The target was a DUF4440 domain-containing protein.

Target sequence: MTGTHTLPPDLQAAMRARDEAFYAVDPARWGKYTASDFTTVQQNGQFMTRADRIGNLQTQKQRPYVPREREQHEQHGDLVVTRFFSGGLWVMEVWRRIDGAWATVMTQATTATSTSP

Starting minibinder sequence: SNEPALTPEQTAEIQQLLAPLKEAIRRGESEETKRALRKKIIDFMKKYLPQFPKFIKYLEKEDDSEEFLGAVQAFVKKLIAQAAGLDDDFEEYN

Predicted complex (target, then binder):
Amino acid sequence: MTGTHTLPPDLQAAMRARDEAFYAVDPARWGKYTASDFTTVQQNGQFMTRADRIGNLQTQKQRPYVPREREQHEQHGDLVVTRFFSGGLWVMEVWRRIDGAWATVMTQATTATSTSP
Amino acid sequence: SNEPALTPEQTAEIQQLLAPLKEAIRRGESEETKRALRKKIIDFMKKYLPQFPKFIKYLEKEDDSEEFLGAVQAFVKKLIAQAAGLDDDFEEYN
């Protein structure tokens, strides 16, 4: 870790693009930033695969954008772990750079027990 | 939500339409056969579930991958849960 702690610009762009696709309910674009082996644990404890999320996104209603807050991240070469607060959830995301492009490999969301993150 | 997307009869129908397509893809049947089976599902969706235009477009891509089959199965499973009132409050995250 250096004195300046920022995520790579290409990762930041990928994170924005994946979020925009999620809130716009655009599974094709969402998939471009989501690894083939992606898994997620939802706030209700459900375990889902990339295919599960692509299928379920087809039924999802468009939602208002909710920004990421209180972001914390660690970079380990081609692997980045980030945690943030969004819409009452604490979310952890793991990203990998695969063949020169960043993709999410896993997420986990937990309902916050406090309104003050 | 208020109303389920499908009746119990329509839920049974989409499952019956999906099974032959899955078998045709897994057995490597002709493109003509698979296309005809997809058309039956697409016609069902346009008639009873026109509110899901993105899924209709997804079916039209003629994707034969295991991910496609998994996503279609997940979509149908989600519809069934919604029809039974089991899934209305849950908002899946990213």

All structures and binding outcomes below were predicted by computation, not measured.

## Mutant 1: E91I

The replacement E91I had a negative predicted effect relative to the template, the best design so far, which here was the starting sequence. In the binder's C-terminal loop, glutamate and isoleucine both lay against target R63 and hydrogen-bonded through their backbone to target Q43. These unchanged contacts did not explain the decline, and E91 stayed.

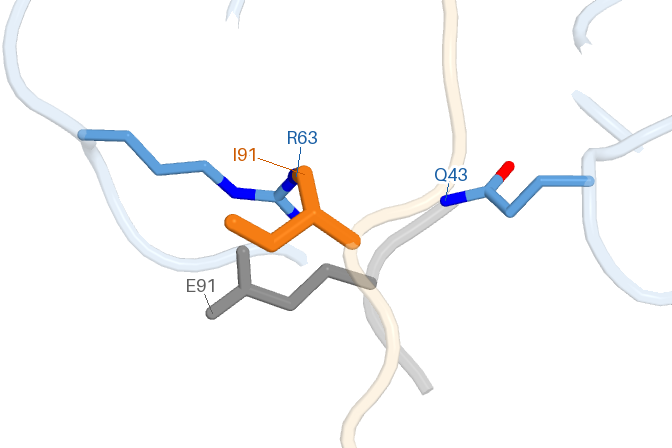
Binder E91I, with the old side chain in gray, the new one in orange, and target Q43 and R63 in blue. In every panel, a dashed line is a polar contact in that particular model; some don't hold up in repeat predictions, and the text doesn't count them.

## Mutant 2: A71I, K78R, N94T

Together, A71I, K78R and N94T were predicted to have a negative effect and were dropped. On binder helix 4, I71 still met target A51 and I54, while R78 only grazed the lysine's partners, target N56 and T59. The binder's terminal N94 had hydrogen-bonded to target R18, D19, W30 and T107 and rested on target F22; threonine made just a backbone bond to R18. That loss was a plausible cause, though binder helix 3 also shed contacts.

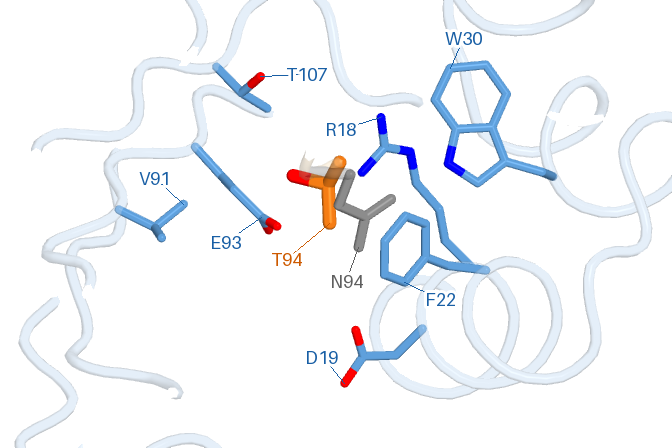
Binder N94T among target R18, D19, F22, W30 and T107.

## Mutant 3: F90Y

For F90Y, the predicted effect was neutral. Either ring in the binder's C-terminal loop lay along target Q42, Q43 and N44. Tyrosine added a hydrogen bond to target Q46 and binder L79 reached target T59, but binder N94 lost its backbone bond to target T107. The gains and loss may have cancelled, and the template kept F90.

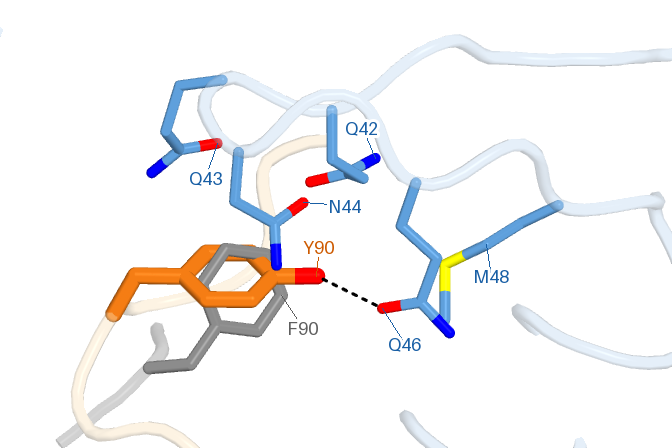
Binder F90Y beside target Q42, Q43, N44 and Q46.

## Mutant 4: N94F

N94F alone had a strongly negative predicted effect and was discarded. The binder could no longer be placed reliably on the target. A phenyl ring cannot reproduce the asparagine's hydrogen bonds to target R18, D19 and W30, and it was probably too bulky for that polar site.

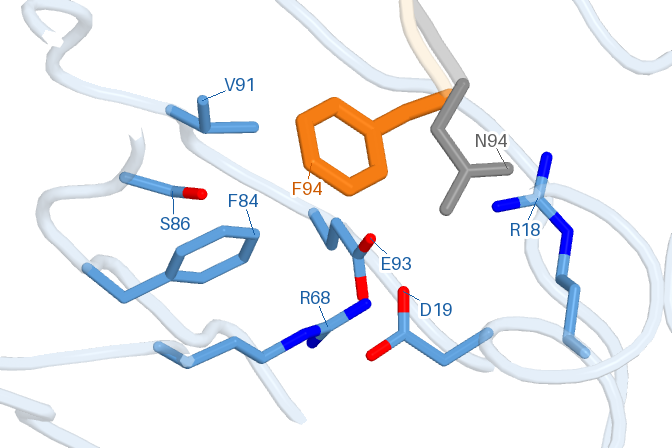
Binder N94F with target R18, D19, R68 and F84.

## Mutant 5: Y58V, D63T, Y93F

Combining Y58V, D63T and Y93F gave a strongly positive predicted effect, and this mutant became the template. On binder helix 3, Y58 had touched target I54, whereas valine sat against target P27 and A28. Nearby, binder K54 traded hydrogen bonds to the backbone of target A24 and V25 for contact with P27, binder F55 gained target I54, and binder F52 shifted from target T59 to Q58.

Binder F93 preserved the tyrosine's backbone bonds to target Q42 and R53, while its packing changed from target L89 and V91 to Q42, V91, T107, Q108 and A109. Losing the hydroxyl may have suited this partly nonpolar strand surface. Binder T63, in a loop, made no lasting target contact. No one replacement could be credited.

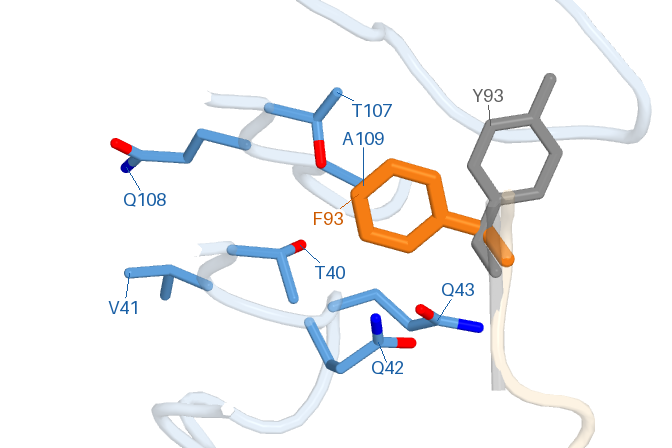
Binder Y93F with target Q42, T107, Q108 and A109.

## Mutant 6: F52R, G70W, F93N

The predicted effect of F52R, G70W and F93N was strongly negative, and none was kept. No dependable arrangement of the complex emerged. In the template, binder F52 had touched target Q58, and binder F93 had covered the target strands around V91 and A109. Losing either ring could have been responsible, as could crowding where binder G70 had skimmed target A51 and D52.

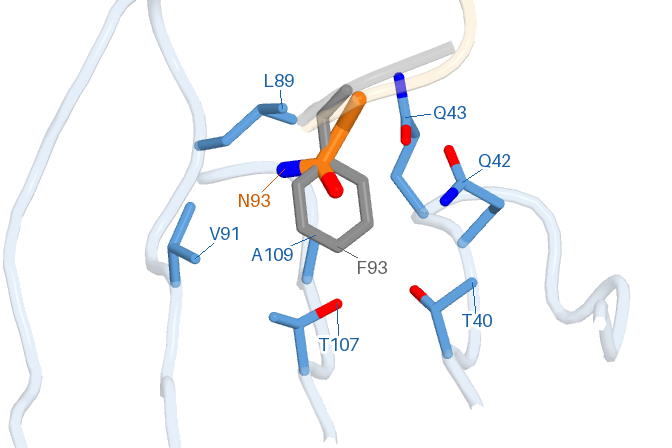
Binder F93N near target Q42, L89, V91, T107 and A109.

## Mutant 7: E91K

Reversing a charge with E91K produced a negative predicted effect, so the template stood. Lysine retained the backbone bond to target Q43 and the contact with target R63. Repulsion from that arginine was conceivable, but uncharged isoleucine had also fared worse, and the contacts left the cause open.

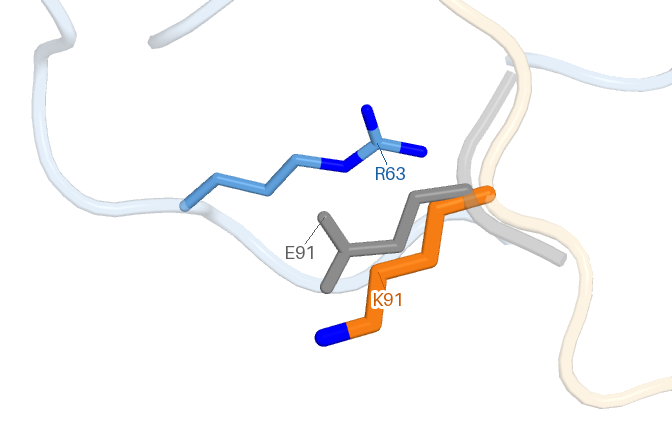
Binder E91K next to target R63.

## Mutant 8: E62P, A71Q, E92K

With E62P, A71Q and E92K, the predicted effect was strongly negative; the binder's position became uncertain and the set was rejected. Binder E92 had formed a salt bridge with target R53 and a hydrogen bond with target N56, so lysine probably brought like charges together. The other replacements could have contributed: binder A71 had faced target A51 with a much smaller side chain, and binder E62 had brushed target R50.

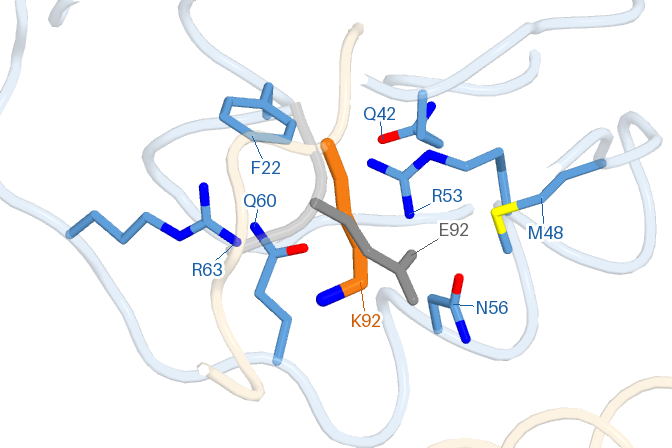
Binder E92K among target M48, R53, N56 and R63.

## Mutant 9: N94S

N94S was negative in its predicted effect and was not adopted. Serine at the binder's terminus still touched target F22 and bonded to target R18 through both side chain and backbone, but the bonds to target D19 and W30 disappeared. A short hydroxyl apparently could not span the partners that the amide reached. A new contact between binder K78 and target T59 did not compensate.

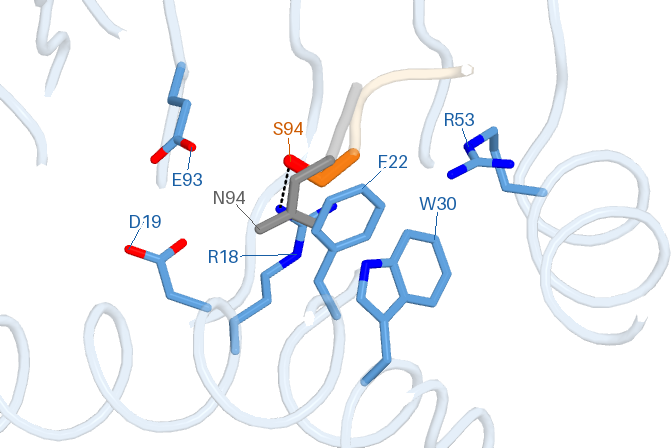
Binder N94S with target R18, D19, F22 and W30.

## Mutant 10: E67F

E67F had a positive predicted effect and entered the template. The glutamate on binder helix 4 had made only glancing contact with target S36, R50 and A51. Phenylalanine settled against R50, A51 and I54 on a target helix, although binder F55 lost target G55. The ring likely suited the nonpolar patch formed by the alanine, the isoleucine and the arginine's aliphatic stem.

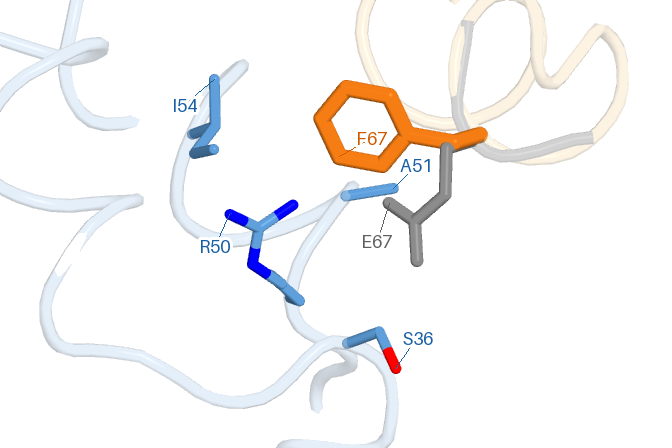
Binder E67F beside target S36, R50, A51 and I54.

## Mutant 11: E91I

On the updated template, E91I had a neutral predicted effect and was not retained. Isoleucine stayed against target R63 but lacked the salt bridge that glutamate now made there, as well as the backbone bond to target Q43. Elsewhere, binder K54 gained hydrogen bonds to target A24, V25 and Q58, while binder F55, F75 and Q82 lost interactions at target Q58 or T59. Comparison with mutant 1 suggested that this replacement's cost depended on the surrounding design.

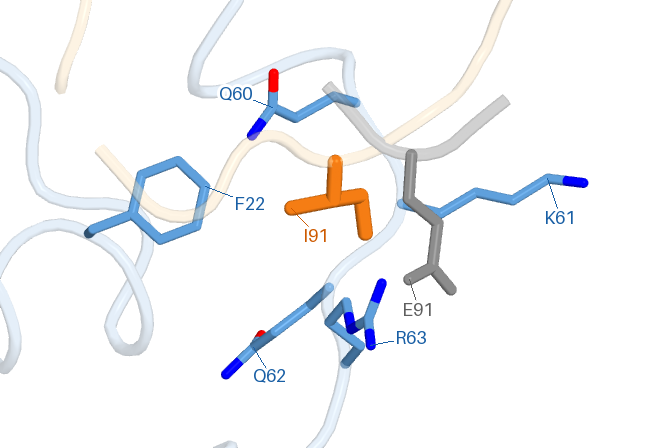
Binder E91I near target Q60, K61, Q62 and R63.

## Mutant 12: L17M, P53S, D89G

A negative predicted effect followed from L17M, P53S and D89G, and the template was unchanged. These binder positions, in helix 1, helix 3 and the C-terminal loop, had no persistent target contact before or after. Binder Q82 lost its hold on target T59, while binder F55 regained target G55. Removing a proline and adding a glycine might have loosened the chain, but direct contacts offered no explanation.

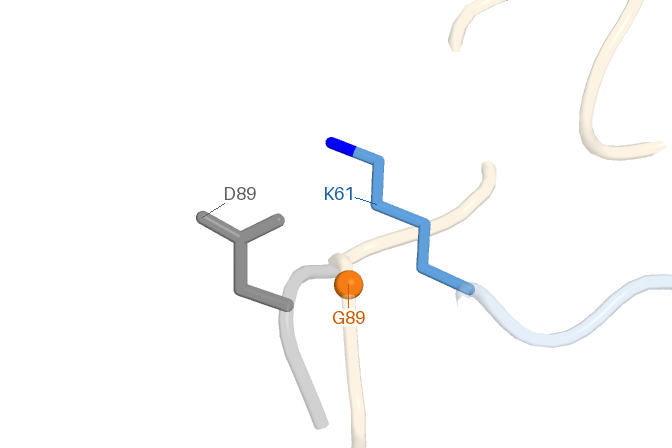
Binder D89G with target K61.

## Mutant 13: F52H, F75E, E92L

F52H, F75E and E92L were dropped after a strongly negative predicted effect. The modelled complex was too uncertain to read. Binder F52 and F75 had both leaned on target Q58 and T59, with F75 also covering target G55, and more polar side chains probably fitted there poorly. Leucine also could not replace the salt bridge from binder E92 to target R53. These costs could not be separated.

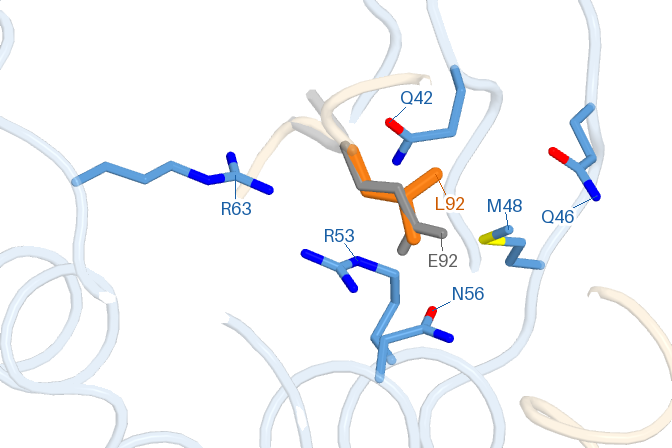
Binder E92L among target Q42, M48, R53, N56 and R63.

## Mutant 14: A36G

The predicted effect of A36G was neutral, and alanine stayed. Neither residue engaged the target steadily from binder helix 2, consistent with the lack of change. At the interface, binder F55 picked up target G55 and binder Q82 lost its packing against target T59.

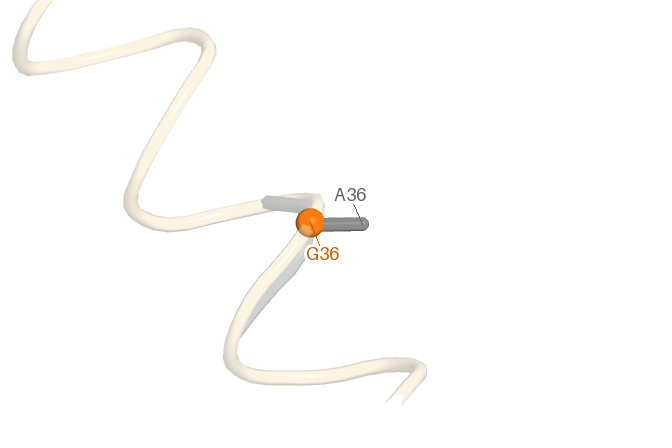
Binder A36G, with no target residue near enough to draw.

## Mutant 15: F52A, F93Q, N94V

The mutant carrying F52A, F93Q and N94V showed a strongly negative predicted effect and was set aside. Binder A52 scarcely reached target Q58 and no longer met T59. Binder Q93 held the backbone bonds to target Q42 and R53, but of the ring's packing partners only target L89 remained. Binder V94 reduced the terminal network to a backbone bond with target R18. Backbone bonding thus seemed insufficient without the matching side chains.

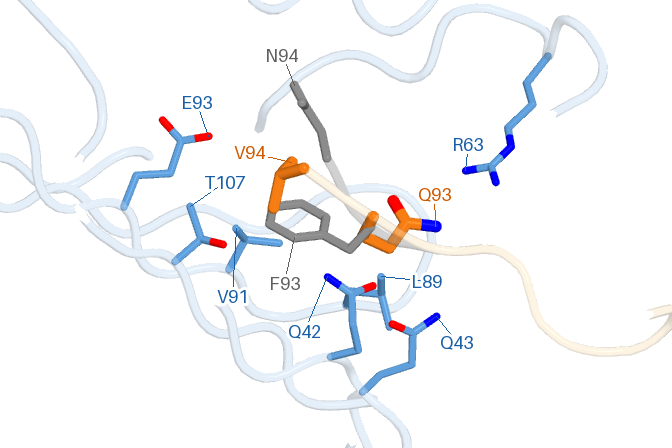
Binder F93Q and N94V with target Q42, L89, V91 and T107.

## Mutant 16: F67I

On its own, F67I had a strongly negative predicted effect, and F67 was retained. The ring had covered target R50, A51 and I54, whereas the isoleucine mutant had no trustworthy placement. Even glutamate had supported a modelled complex here, so hydrophobicity alone did not account for the preference. The branched shape of isoleucine may have fitted badly between the binder and target helices.

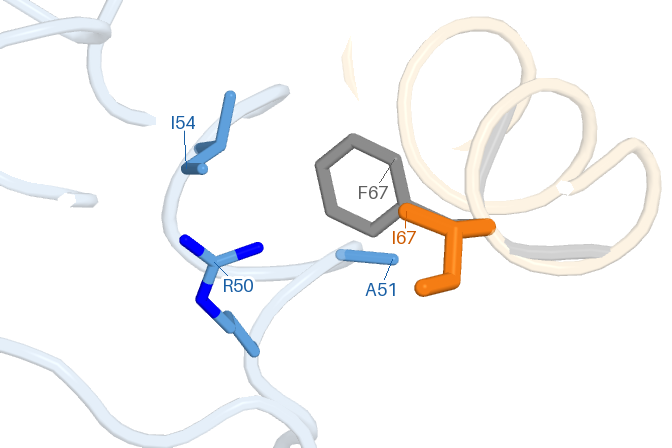
Binder F67I, laid onto the template's pose, beside target R50, A51 and I54.

## Mutant 17: A5V

A5V was neutral in predicted effect and was not carried forward. The position lay in the binder's N-terminal loop, where neither side chain made sustained contact with the target, so the added bulk presumably had nothing to engage.

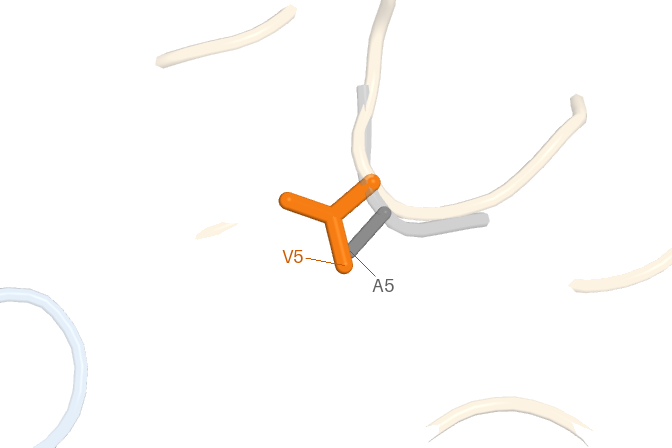
Binder A5V, with no target residue within drawing range.

## Mutant 18: K57D, V58Y, F90K

For K57D, V58Y and F90K, the prediction was a negative effect, leaving the template as it was. Binder D57 came into faint contact with target A28, and the restored binder Y58 touched target I54 as well as P27 and A28. Binder F67 lost target R50 and A51 and gained S36, perhaps displaced by the tyrosine. Binder K90 gave up the ring's contacts with target Q42, Q43 and N44. Either disturbance could have mattered.

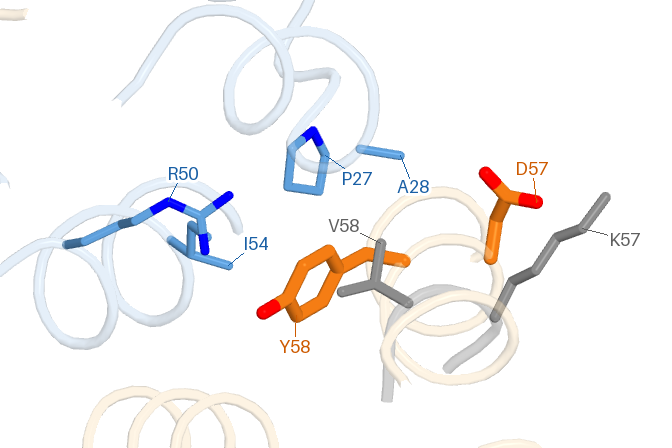
Binder V58Y and K57D near target P27, A28, R50 and I54.

## Mutant 19: F55N, F90N, N94S

The joint predicted effect of F55N, F90N and N94S was strongly negative, and they were rejected. No credible binding geometry was found. The asparagines removed the binder rings that had met target I54 and Q58 and the target loop from Q42 to N44. N94S alone had been less damaging on an earlier template, suggesting that losing one or both rings added to the cost.

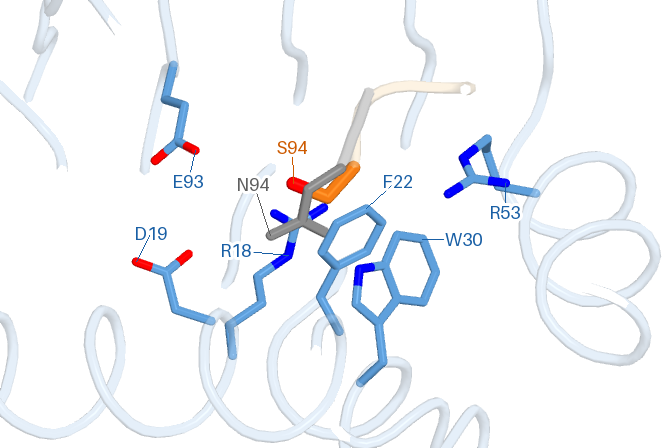
Binder N94S among target R18, D19, F22, W30 and R53.

## The resulting design

The best design was mutant 10, which carried Y58V, D63T, E67F and Y93F. Relative to the start, their combined predicted effect was strongly positive, and the interface was modelled with confidence.

Final sequence: SNEPALTPEQTAEIQQLLAPLKEAIRRGESEETKRALRKKIIDFMKKYLPQFPKFIKVLEKETDSEFFLGAVQAFVKKLIAQAAGLDDDFEEFN

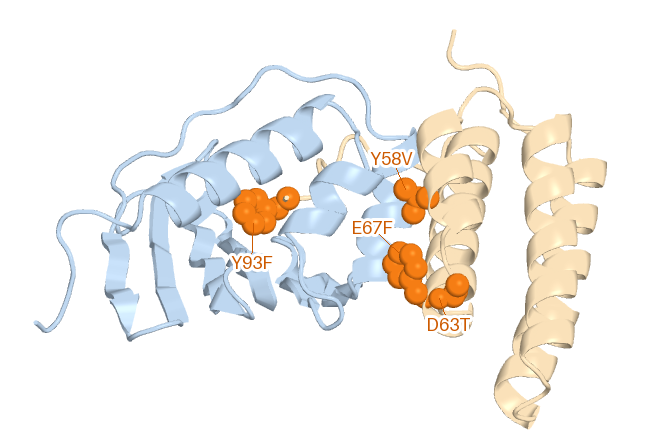
The whole final complex, with the target in pale blue, the binder in pale orange, and side chains that differ from the start as orange spheres.

The predictions favored a binder that gripped the target in two regions. In the binder's C-terminal loop, they favored an aromatic ring at 90 against target Q42 to N44, glutamate at 92 for target R53, phenylalanine at 93 over the target strands around V91, and asparagine at 94 for target R18, D19 and W30. Single replacements supported N94 most directly, while the evidence for 92 and 93 came from combined ones. Binder E91 was never bettered, although isoleucine matched it on one template.

In and around binder helices 3 and 4, the predictions favored phenylalanine at 67 against target R50, A51 and I54, the only gain traced to one replacement. With less certainty, they favored valine at binder 58 beside target P27 and A28, and the rings of binder F52, F55 and F75 along the target helix from I54 to T59. They disfavored isoleucine at binder 67, lysine at 91, every replacement tried at 94, and combinations that removed the negative charge at 92 or exchanged interface rings for small or polar side chains.